The target is a NUDIX domain-containing protein from Bacteroidota.

Target sequence: MERAPQFNVRVYGLLIDSARRVLVSDEFIRGAYFTKFPGGGLEFGEGTRDCLKREFMEETGLDVQIGSHIYTTDFFQISAFNNKDQIISIYYFVHAAEPVNLVTHHVPFAFEPWQVADNNGTAEAFRWIGWDELTVDTVSLPIDKVVVSIVTSGQVTLPWE

Starting minibinder, 74 residues: RVTPEHLRGLAFAVKHSLGAAIRFLFEEFGLNPREREIFARLIQRLILEGRTSKEIAEEALEKMKNKPEFIREN

Folding the sequences together gives this model.
Amino acid sequence: MERAPQFNVRVYGLLIDSARRVLVSDEFIRGAYFTKFPGGGLEFGEGTRDCLKREFMEETGLDVQIGSHIYTTDFFQISAFNNKDQIISIYYFVHAAEPVNLVTHHVPFAFEPWQVADNNGTAEAFRWIGWDELTVDTVSLPIDKVVVSIVTSGQVTLPWE
Amino acid sequence: RVTPEHLRGLAFAVKHSLGAAIRFLFEEFGLNPREREIFARLIQRLILEGRTSKEIAEEALEKMKNKPEFIREN
């Protein structure tokens, strides 16, 4: 029997430091380039906040604290990858102890040739974006653009407020 | 079940990133989310200690050989 459609819940975080910089991830995913917030898929047996802590540990090595909820998508969206599963995306503010011990870059998509040589592979590199420089064009995906609009338009209380 | 190919593969993944290393371990050994977090903490600690990618891979694979004991301790 063919696999039934499933919900695919994704959890992402806006890690903001004391200098009001937000962490983004430049990613190469199977031949395409995206700038996204760090995060990933919720798995059975964990809550959404546990998922986001785990994803930050796996991707960045940072032991983070999960702050307030920002947004959960409330419209129907089907996965562009498999054209079958329904996507729900959940966003939180995130905090880490400073100094944040993470290698970051000053230019977008700072990859060595070997990192992007395999179109079936993935790569990621991190950048800090100053809050005053954050716009919807900073991020690649429509859902992330909605979140940027929300956090830059006064719709939510920011971590320094 | 740990092979010399695993050592080369994991060492290469560690050179790429912590996330790549964890994806390698997940794909080769089937780690659940708690196990992935525990291995991520181990590998990150070894990175911060200045270990080489080969040394990190060796330690992680040694813990994988004794996974039930390692997970219980963490």
């Amino acid at each position: 029997m063919e696999r039934a459609p499933q919900f695919n819940v994704r959890v992402y975080g806006l890690l903001i430091d004391s200098a009001r910089r937000v962490l983004v991830s430049d990613e190469f995913i199977r031949g395409a380039y995206f700038t996204k917030f760090p995060g990933g898929g919720l798995e059975f047996g964990e809550g959404t906040r546990d998922c986001l802590k785990r994803e930050f540990m796996e991707e960045t090595g940072l032991d983070v604290q999960i702050g307030s909820h920002i947004y959960t998508t409330d419209f129907f969206q089907i996965s562009a990858f498999n054209n079958k599963d329904q996507i729900i995306s959940i966003y939180y503010f995130v905090h880490a102890a400073e100094p944040v011990n993470l290698v970051t870059h000053h230019v977008p998509f700072a990859f060595e040739p070997w990192q992007v040589a395999d179109n079936n592979g993935t790569a990621e590199a991190f950048r800090w974006i100053g809050w005053d420089e954050l716009t919807v064009d900073t991020v690649s995906l429509p859902i992330d653009k909605v979140v940027v609009s929300i956090v830059t338009s006064g719709q939510v209380t920011l971590p320094w407020e | 079940r740990v092979t010399p190919e695993h050592l080369r593969g994991l060492a290469f993944a560690v050179k790429h990133s912590l996330g790549a290393a964890i994806r390698f371990l997940f794909e080769e050994f089937g780690l659940n989310p708690r196990e992935r977090e525990i291995f991520a903490r181990l590998i990150q600690r070894l990175i911060l200690e200045g270990r080489t990618s080969k040394e990190i891979a060796e330690e992680a694979l040694e813990k994988m050989k004794n996974k039930p004991e390692f997970i219980r301790e963490n």

Nothing here was measured in the laboratory: all structures and outcomes are computed predictions.

## Round 1: Ser17→Arg

In silico, Ser17→Arg sharply lowered the binder's predicted affinity relative to the starting design. Ser17, in the loop between the first two helices, had only grazed the target's Glu124. Arginine might seem a natural partner for that acid, but the variant could not be placed reliably on the target. The loop may have lacked room for so long a side chain.

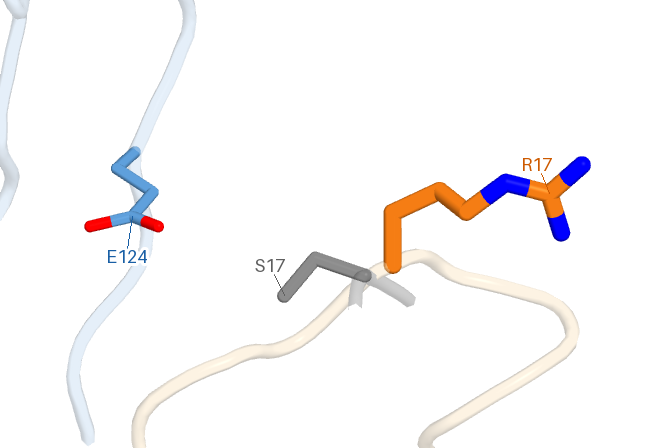
Ser17→Arg overlaid on the earlier pose near target Glu124, with the old side chain gray, the new one orange and target residues blue. Only one of the repeated predictions is pictured each time, with dashes for its possible hydrogen bonds; the text follows the consensus of the predictions, so the two can differ.

## Round 2: Arg41→Tyr

Against the target, the Arg41→Tyr variant was predicted to perform far worse than the running best, still the starting design. From helix 3, Arg41 had rested against the target's Met57 and formed a salt bridge with its Asp63. Tyrosine offered a broad packing surface but no positive charge, and no dependable binding geometry emerged. Loss of the salt bridge was a plausible cause.

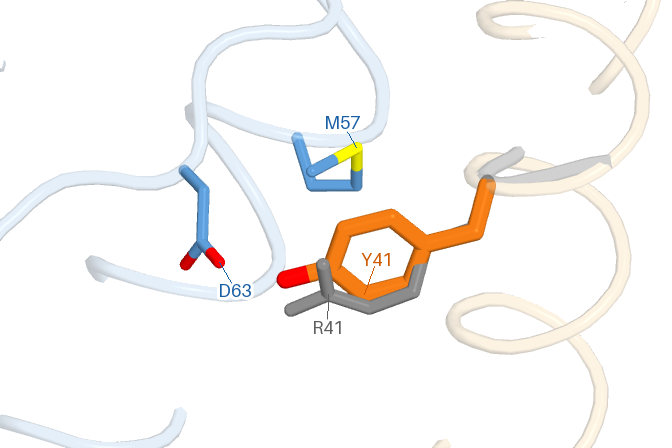
Arg41→Tyr superimposed on the earlier pose, with target Met57 and Asp63.

## Round 3: Arg41→Ala

With Arg41→Ala, the modelled complex seemed much more loosely bound than the running best. Alanine suits a helix, but its methyl group can neither pair with the target's Asp63 nor cover Met57 as arginine's long stem can. The binder's placement became uncertain, suggesting that this position did more than sustain helix 3.

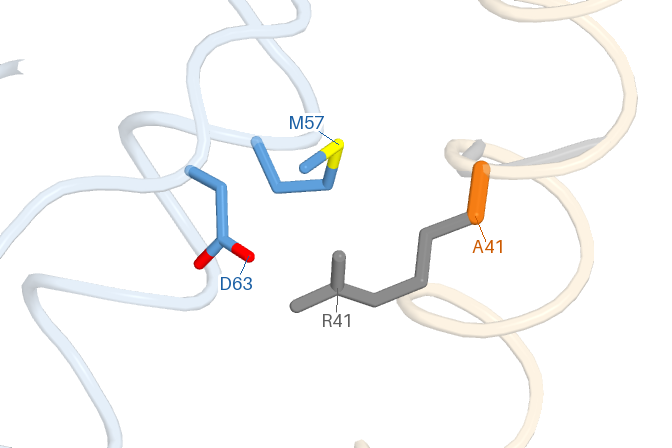
Arg41→Ala laid over the earlier pose beside target Met57 and Asp63.

## Round 4: Leu18→Tyr

Per the predictions, Leu18→Tyr appeared to compromise binding severely. Leu18, early in helix 2, had lain against the target's Glu58, whereas the tyrosine variant found no convincing fit. A larger, rigid ring with a polar tip may have been hard to accommodate against that target helix. The starting design remained the running best.

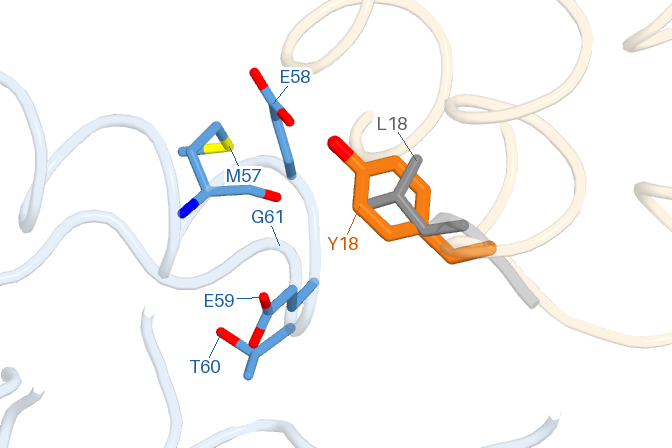
Leu18→Tyr overlaid on the earlier pose along target residues Met57 through Gly61.

## Round 5: Gln44→Ser

In silico, Gln44→Ser raised the expected affinity for the target. Gln44 in helix 3 had pressed against the target's Gly61, which the shorter serine only brushed. Elsewhere, binder Ser17 gained packing against target Glu124 and binder Leu18 against target Thr60, while binder His16 lost touch with target Ala123.

Glycine has no side chain, so a small residue opposite it may have let the binder settle more favorably. The variant became the running best, and Ser44 was carried forward.

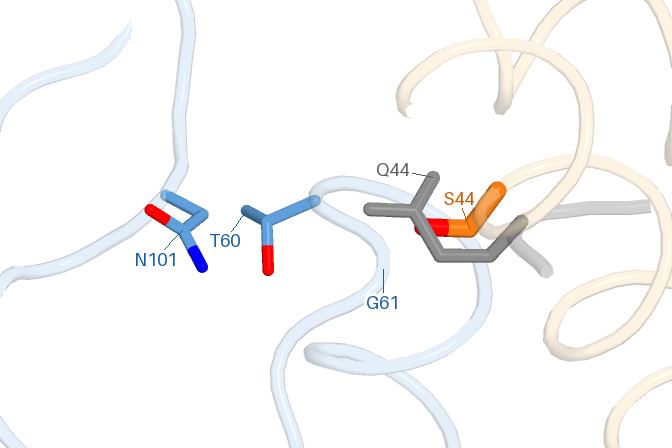
Gln44→Ser with target Thr60, Gly61 and Asn101.

## Round 6: Pro33→Asn

The Pro33→Asn variant was predicted to fare much worse against the target than the running best. Pro33, at the start of helix 3, had contacted the target's Glu43 and Arg54. With asparagine, the model gave no trustworthy arrangement of the complex. Proline restricts the backbone and often suits a helix's first turn, so a flexible, polar replacement may have unsettled this end of the interface.

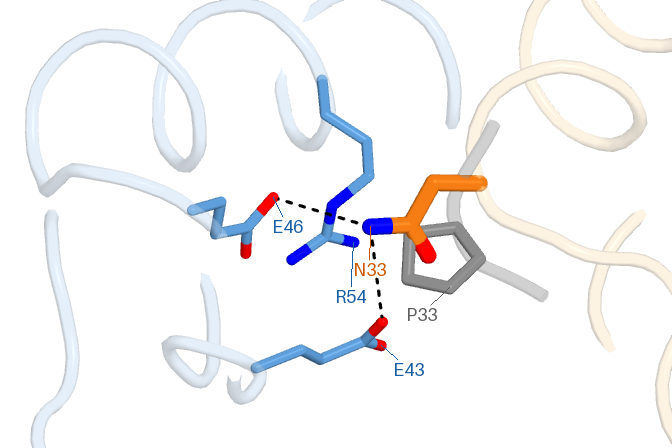
Pro33→Asn near target Glu43, Glu46 and Arg54.

## Round 7: Ala40→Val

With Ala40→Val, the predicted complex seemed far more loosely bound. Ala40 in helix 3 had nestled against the target's Met57 and Glu58, and the valine variant had no well-defined binding mode. Valine branches close to the backbone and favors helices less than alanine, so it may have crowded a tight junction or strained the helix. Alanine was kept.

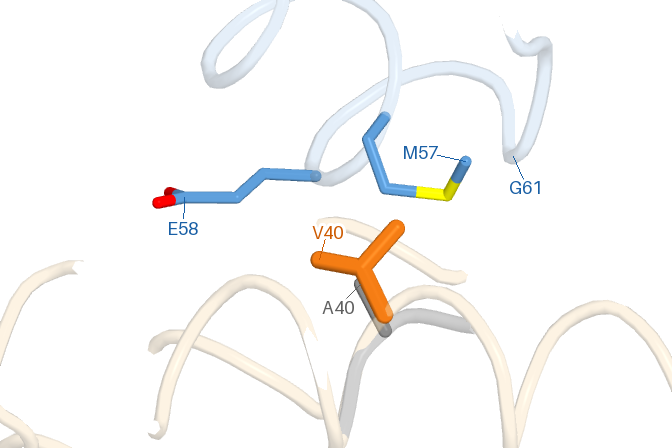
Ala40→Val superimposed on the earlier pose, facing target Met57, Glu58 and Gly61.

## Round 8: His16→Ser

According to the calculations, His16→Ser appeared to boost binding greatly. His16, at the end of helix 1, had leaned on the target's Trp114 and Gln115. Serine kept the tryptophan contact and formed a hydrogen bond to Gln115, although binder Ala40 lost its packing against target Glu58.

A compact side chain with a hydroxyl probably matched the glutamine's polar groups better than the bulkier ring had. Ser16 joined Ser44 in the new running best.

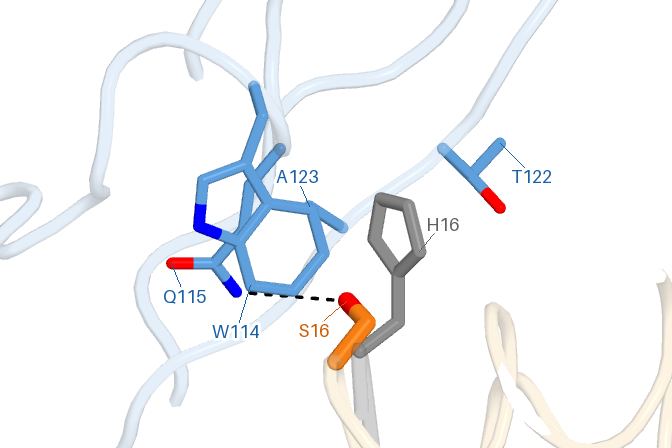
His16→Ser among target Trp114, Gln115, Thr122 and Ala123.

## Round 9: Pro33→Ile

In silico, Pro33→Ile lowered predicted affinity. Isoleucine preserved proline's contacts with the target's Glu43 and Arg54 and also reached Glu46, but a turn along helix 3, binder Glu37 lost contact with target Met57. The added nonpolar surface apparently did not make up for proline's shape and rigidity, and Pro33 stayed.

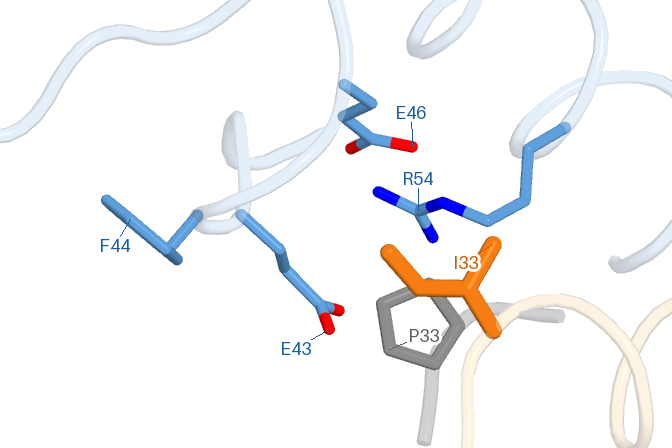
Pro33→Ile beside target Glu43, Phe44, Glu46 and Arg54.

## Round 10: Ser16→Thr

Against the target, the Ser16→Thr variant was computed to perform worse than the running best. Threonine made a backbone hydrogen bond with the target's Gln115 and touched Ala123, but gave up serine's packing against Trp114. Its extra methyl group may have shifted the end of helix 1, so that keeping a hydroxyl was not enough. Serine was retained.

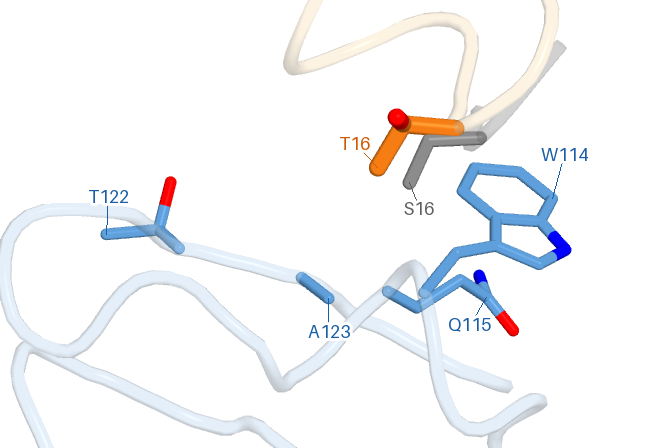
Ser16→Thr with target Trp114, Gln115, Thr122 and Ala123.

## Round 11: Arg41→Leu

With Arg41→Leu, the complex seemed much less tightly bound in the prediction. Leucine could in principle have replaced arginine's nonpolar contact with the target's Met57, but not its salt bridge to Asp63, and the binder could not be positioned with any certainty. Aromatic, small and aliphatic replacements had now all fared badly, pointing to a need for arginine's charge and reach.

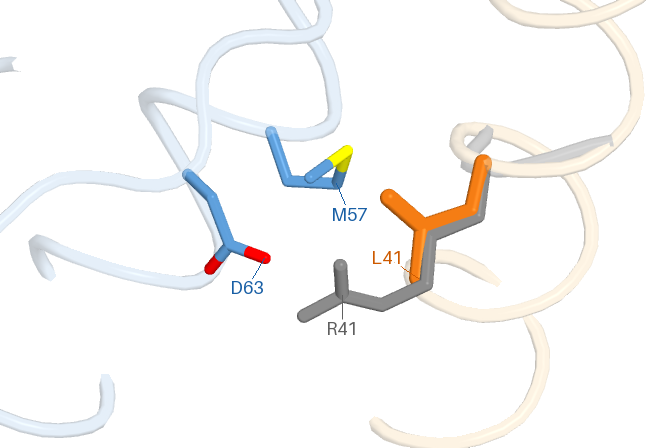
Arg41→Leu laid over the earlier pose near target Met57 and Asp63.

## Round 12: Ser16→Tyr

Per the modelling, Ser16→Tyr appeared to weaken binding substantially. From the end of helix 1, tyrosine spread across the target's Trp114, Gln115, Thr122 and Ala123, but the hydrogen bond to Gln115 disappeared. As with histidine, a ring seemed less suitable here than a small polar group, even though it touched more of the target.

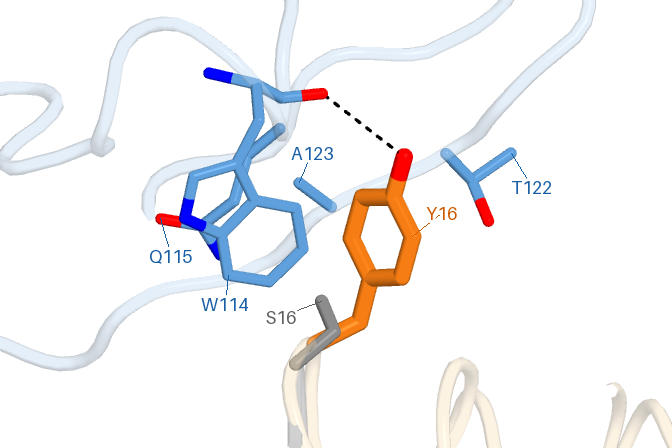
Ser16→Tyr alongside target Trp114, Gln115, Thr122 and Ala123.

## Round 13: Arg23→His

In silico, Arg23→His caused a large drop in expected affinity. In the running best, Arg23 in helix 2 hydrogen-bonded to Thr122 and formed a salt bridge with Glu124, both on a target strand. The histidine variant yielded no reliable complex. Being shorter and mostly uncharged at neutral pH, histidine probably could not reproduce those interactions.

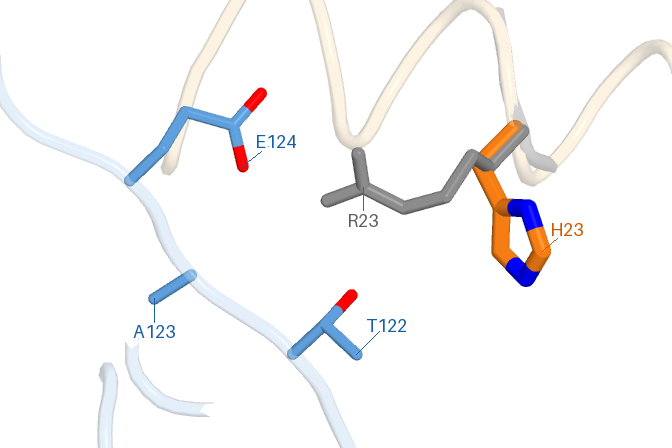
Arg23→His overlaid on the earlier pose by target Thr122, Ala123 and Glu124.

## Round 14: Arg23→Glu

The Arg23→Glu variant was predicted to perform far below the running best. The change removed the binder's positive partner for target Glu124 and put a negative charge in its place on helix 2. Repulsion could have compounded the loss of the salt bridge, though the variant's placement was too uncertain to show this.

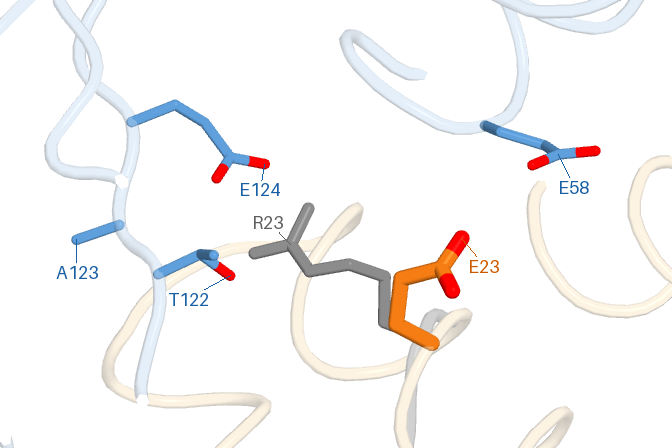
Arg23→Glu superimposed on the earlier pose, with target Glu58, Thr122, Ala123 and Glu124.

## Round 15: Gly19→Lys

With Gly19→Lys, the computed complex seemed much more loosely held together. Gly19 in helix 2 had made only glancing contact with the target's Glu58, Glu59 and Glu124. Lysine lay against Glu59 but formed no salt bridge in this acidic patch.

The surrounding interface also rearranged. Binder Ser16 traded its hydrogen bond to target Gln115 for one to the backbone of Thr122, and binder Leu18 gained contact with target Glu59. Binder Ser17 lost a hydrogen bond to target Glu124, and binder Pro33 parted from target Glu43. Making room for lysine probably displaced the binder, and glycine was kept.

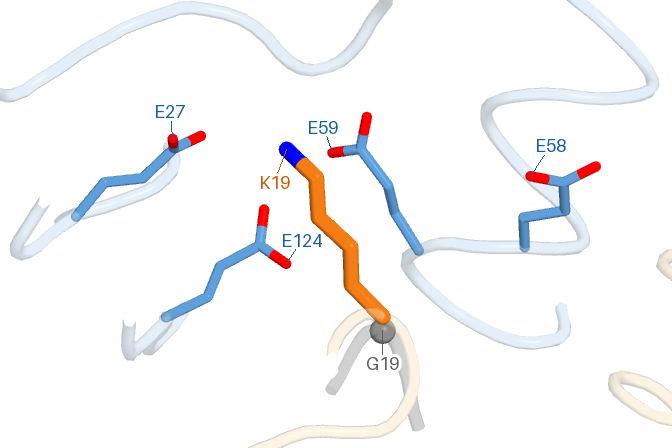
Gly19→Lys among target Glu27, Glu58, Glu59 and Glu124.

## Round 16: Glu37→Val

Per the predictions, Glu37→Val appeared to strengthen binding. Glu37 in helix 3 had rested against the target's Arg54 and Met57 without forming a salt bridge. Valine kept only the Arg54 contact, and binder Pro33 lost its own packing against that arginine.

These contacts did not explain the gain, although removing an unpaired charge may have made it easier to shed water at the interface. Val37 was carried forward with Ser16 and Ser44 in the new running best.

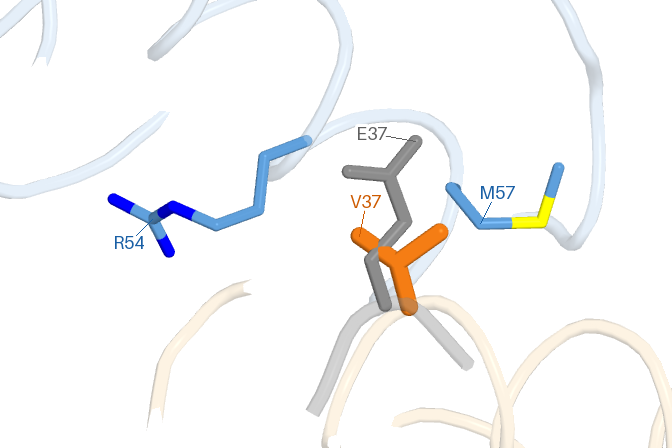
Glu37→Val facing target Arg54 and Met57.

## Round 17: Arg23→Gln

In silico, Arg23→Gln greatly reduced predicted affinity. Glutamine made no consistent contact with the target, so the links from this helix 2 position to Thr122 and Glu124 were gone. Binder Ser17 also lost its packing against target Glu124. Together with the histidine and glutamate results, this suggested that polarity alone could not replace a long, positively charged side chain.

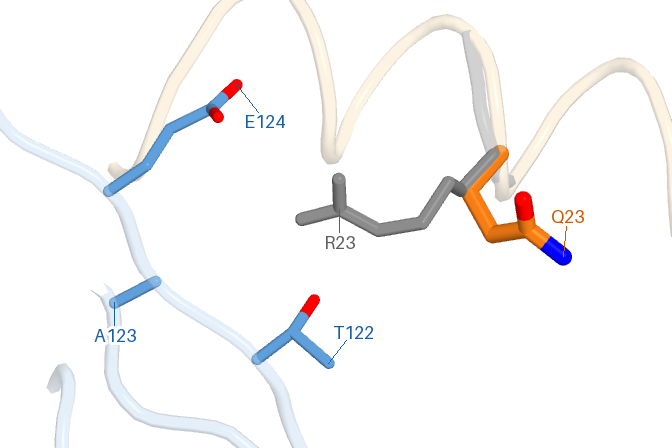
Arg23→Gln near target Thr122, Ala123 and Glu124.

## Round 18: Ala20→Glu

Against the target, the Ala20→Glu variant was expected to perform much worse than the running best. Ala20 in helix 2 had sat just within reach of the target's Glu124, and with glutamate no credible docked structure emerged. A larger, negative side chain may have crowded or repelled that acid, which also served as a partner for binder Ser17 and Arg23.

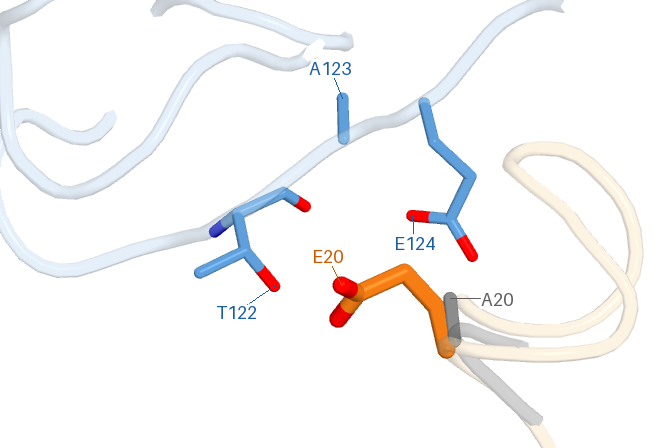
Ala20→Glu laid over the earlier pose beside target Thr122, Ala123 and Glu124.

## The final design

The best design of the series carried His16→Ser + Glu37→Val + Gln44→Ser. It ranked far above the starting design in the predictions, and its interface was modelled with confidence.

Final sequence: RVTPEHLRGLAFAVKSSLGAAIRFLFEEFGLNPRERVIFARLISRLILEGRTSKEIAEEALEKMKNKPEFIREN

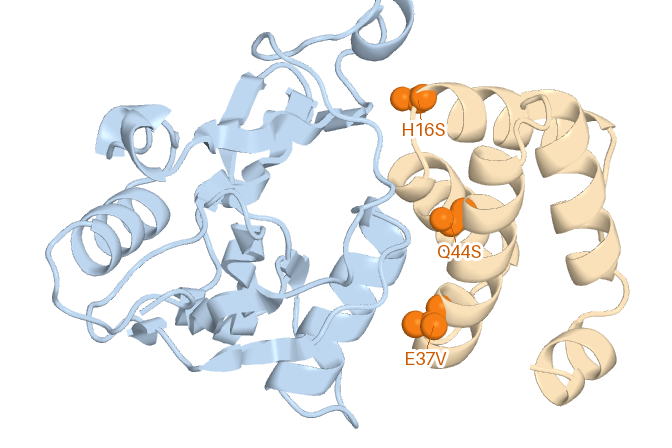
The whole final complex, with the target pale blue, the binder pale orange and the side chains that differ from the start as orange spheres.

## What this target wants from a binder

The predictions favor arginines facing the target's acidic residues. Binder Arg23 paired with target Glu124 and hydrogen-bonded to Thr122, while binder Arg41 paired with target Asp63 and lay against Met57. Every replacement tried at either position was strongly disfavored. Binder Arg36 formed salt bridges with target Glu43 and Glu58 despite the nearby positive charge of Arg54, but was never varied.

Around these charges, the modelled interface relied on close packing. Binder Phe12 and Lys15 met target Trp114, Leu18 and Ile22 met target Glu58, and Leu48 met target Asn101. Of these, only Leu18 was tested, and it was preferred to tyrosine. The predictions also favor proline at binder position 33, and valine over glutamate at 37, opposite target Arg54.

Elsewhere they favor small binder residues: serine at 16 and 17 to hydrogen-bond with target Gln115 and Glu124 respectively, glycine at 19, alanine at 20 and 40, and serine at 44. They argue against removing the paired arginines, placing an acid near target Glu124, or enlarging these small residues, even when the larger side chain offers a complementary charge or touches more of the target.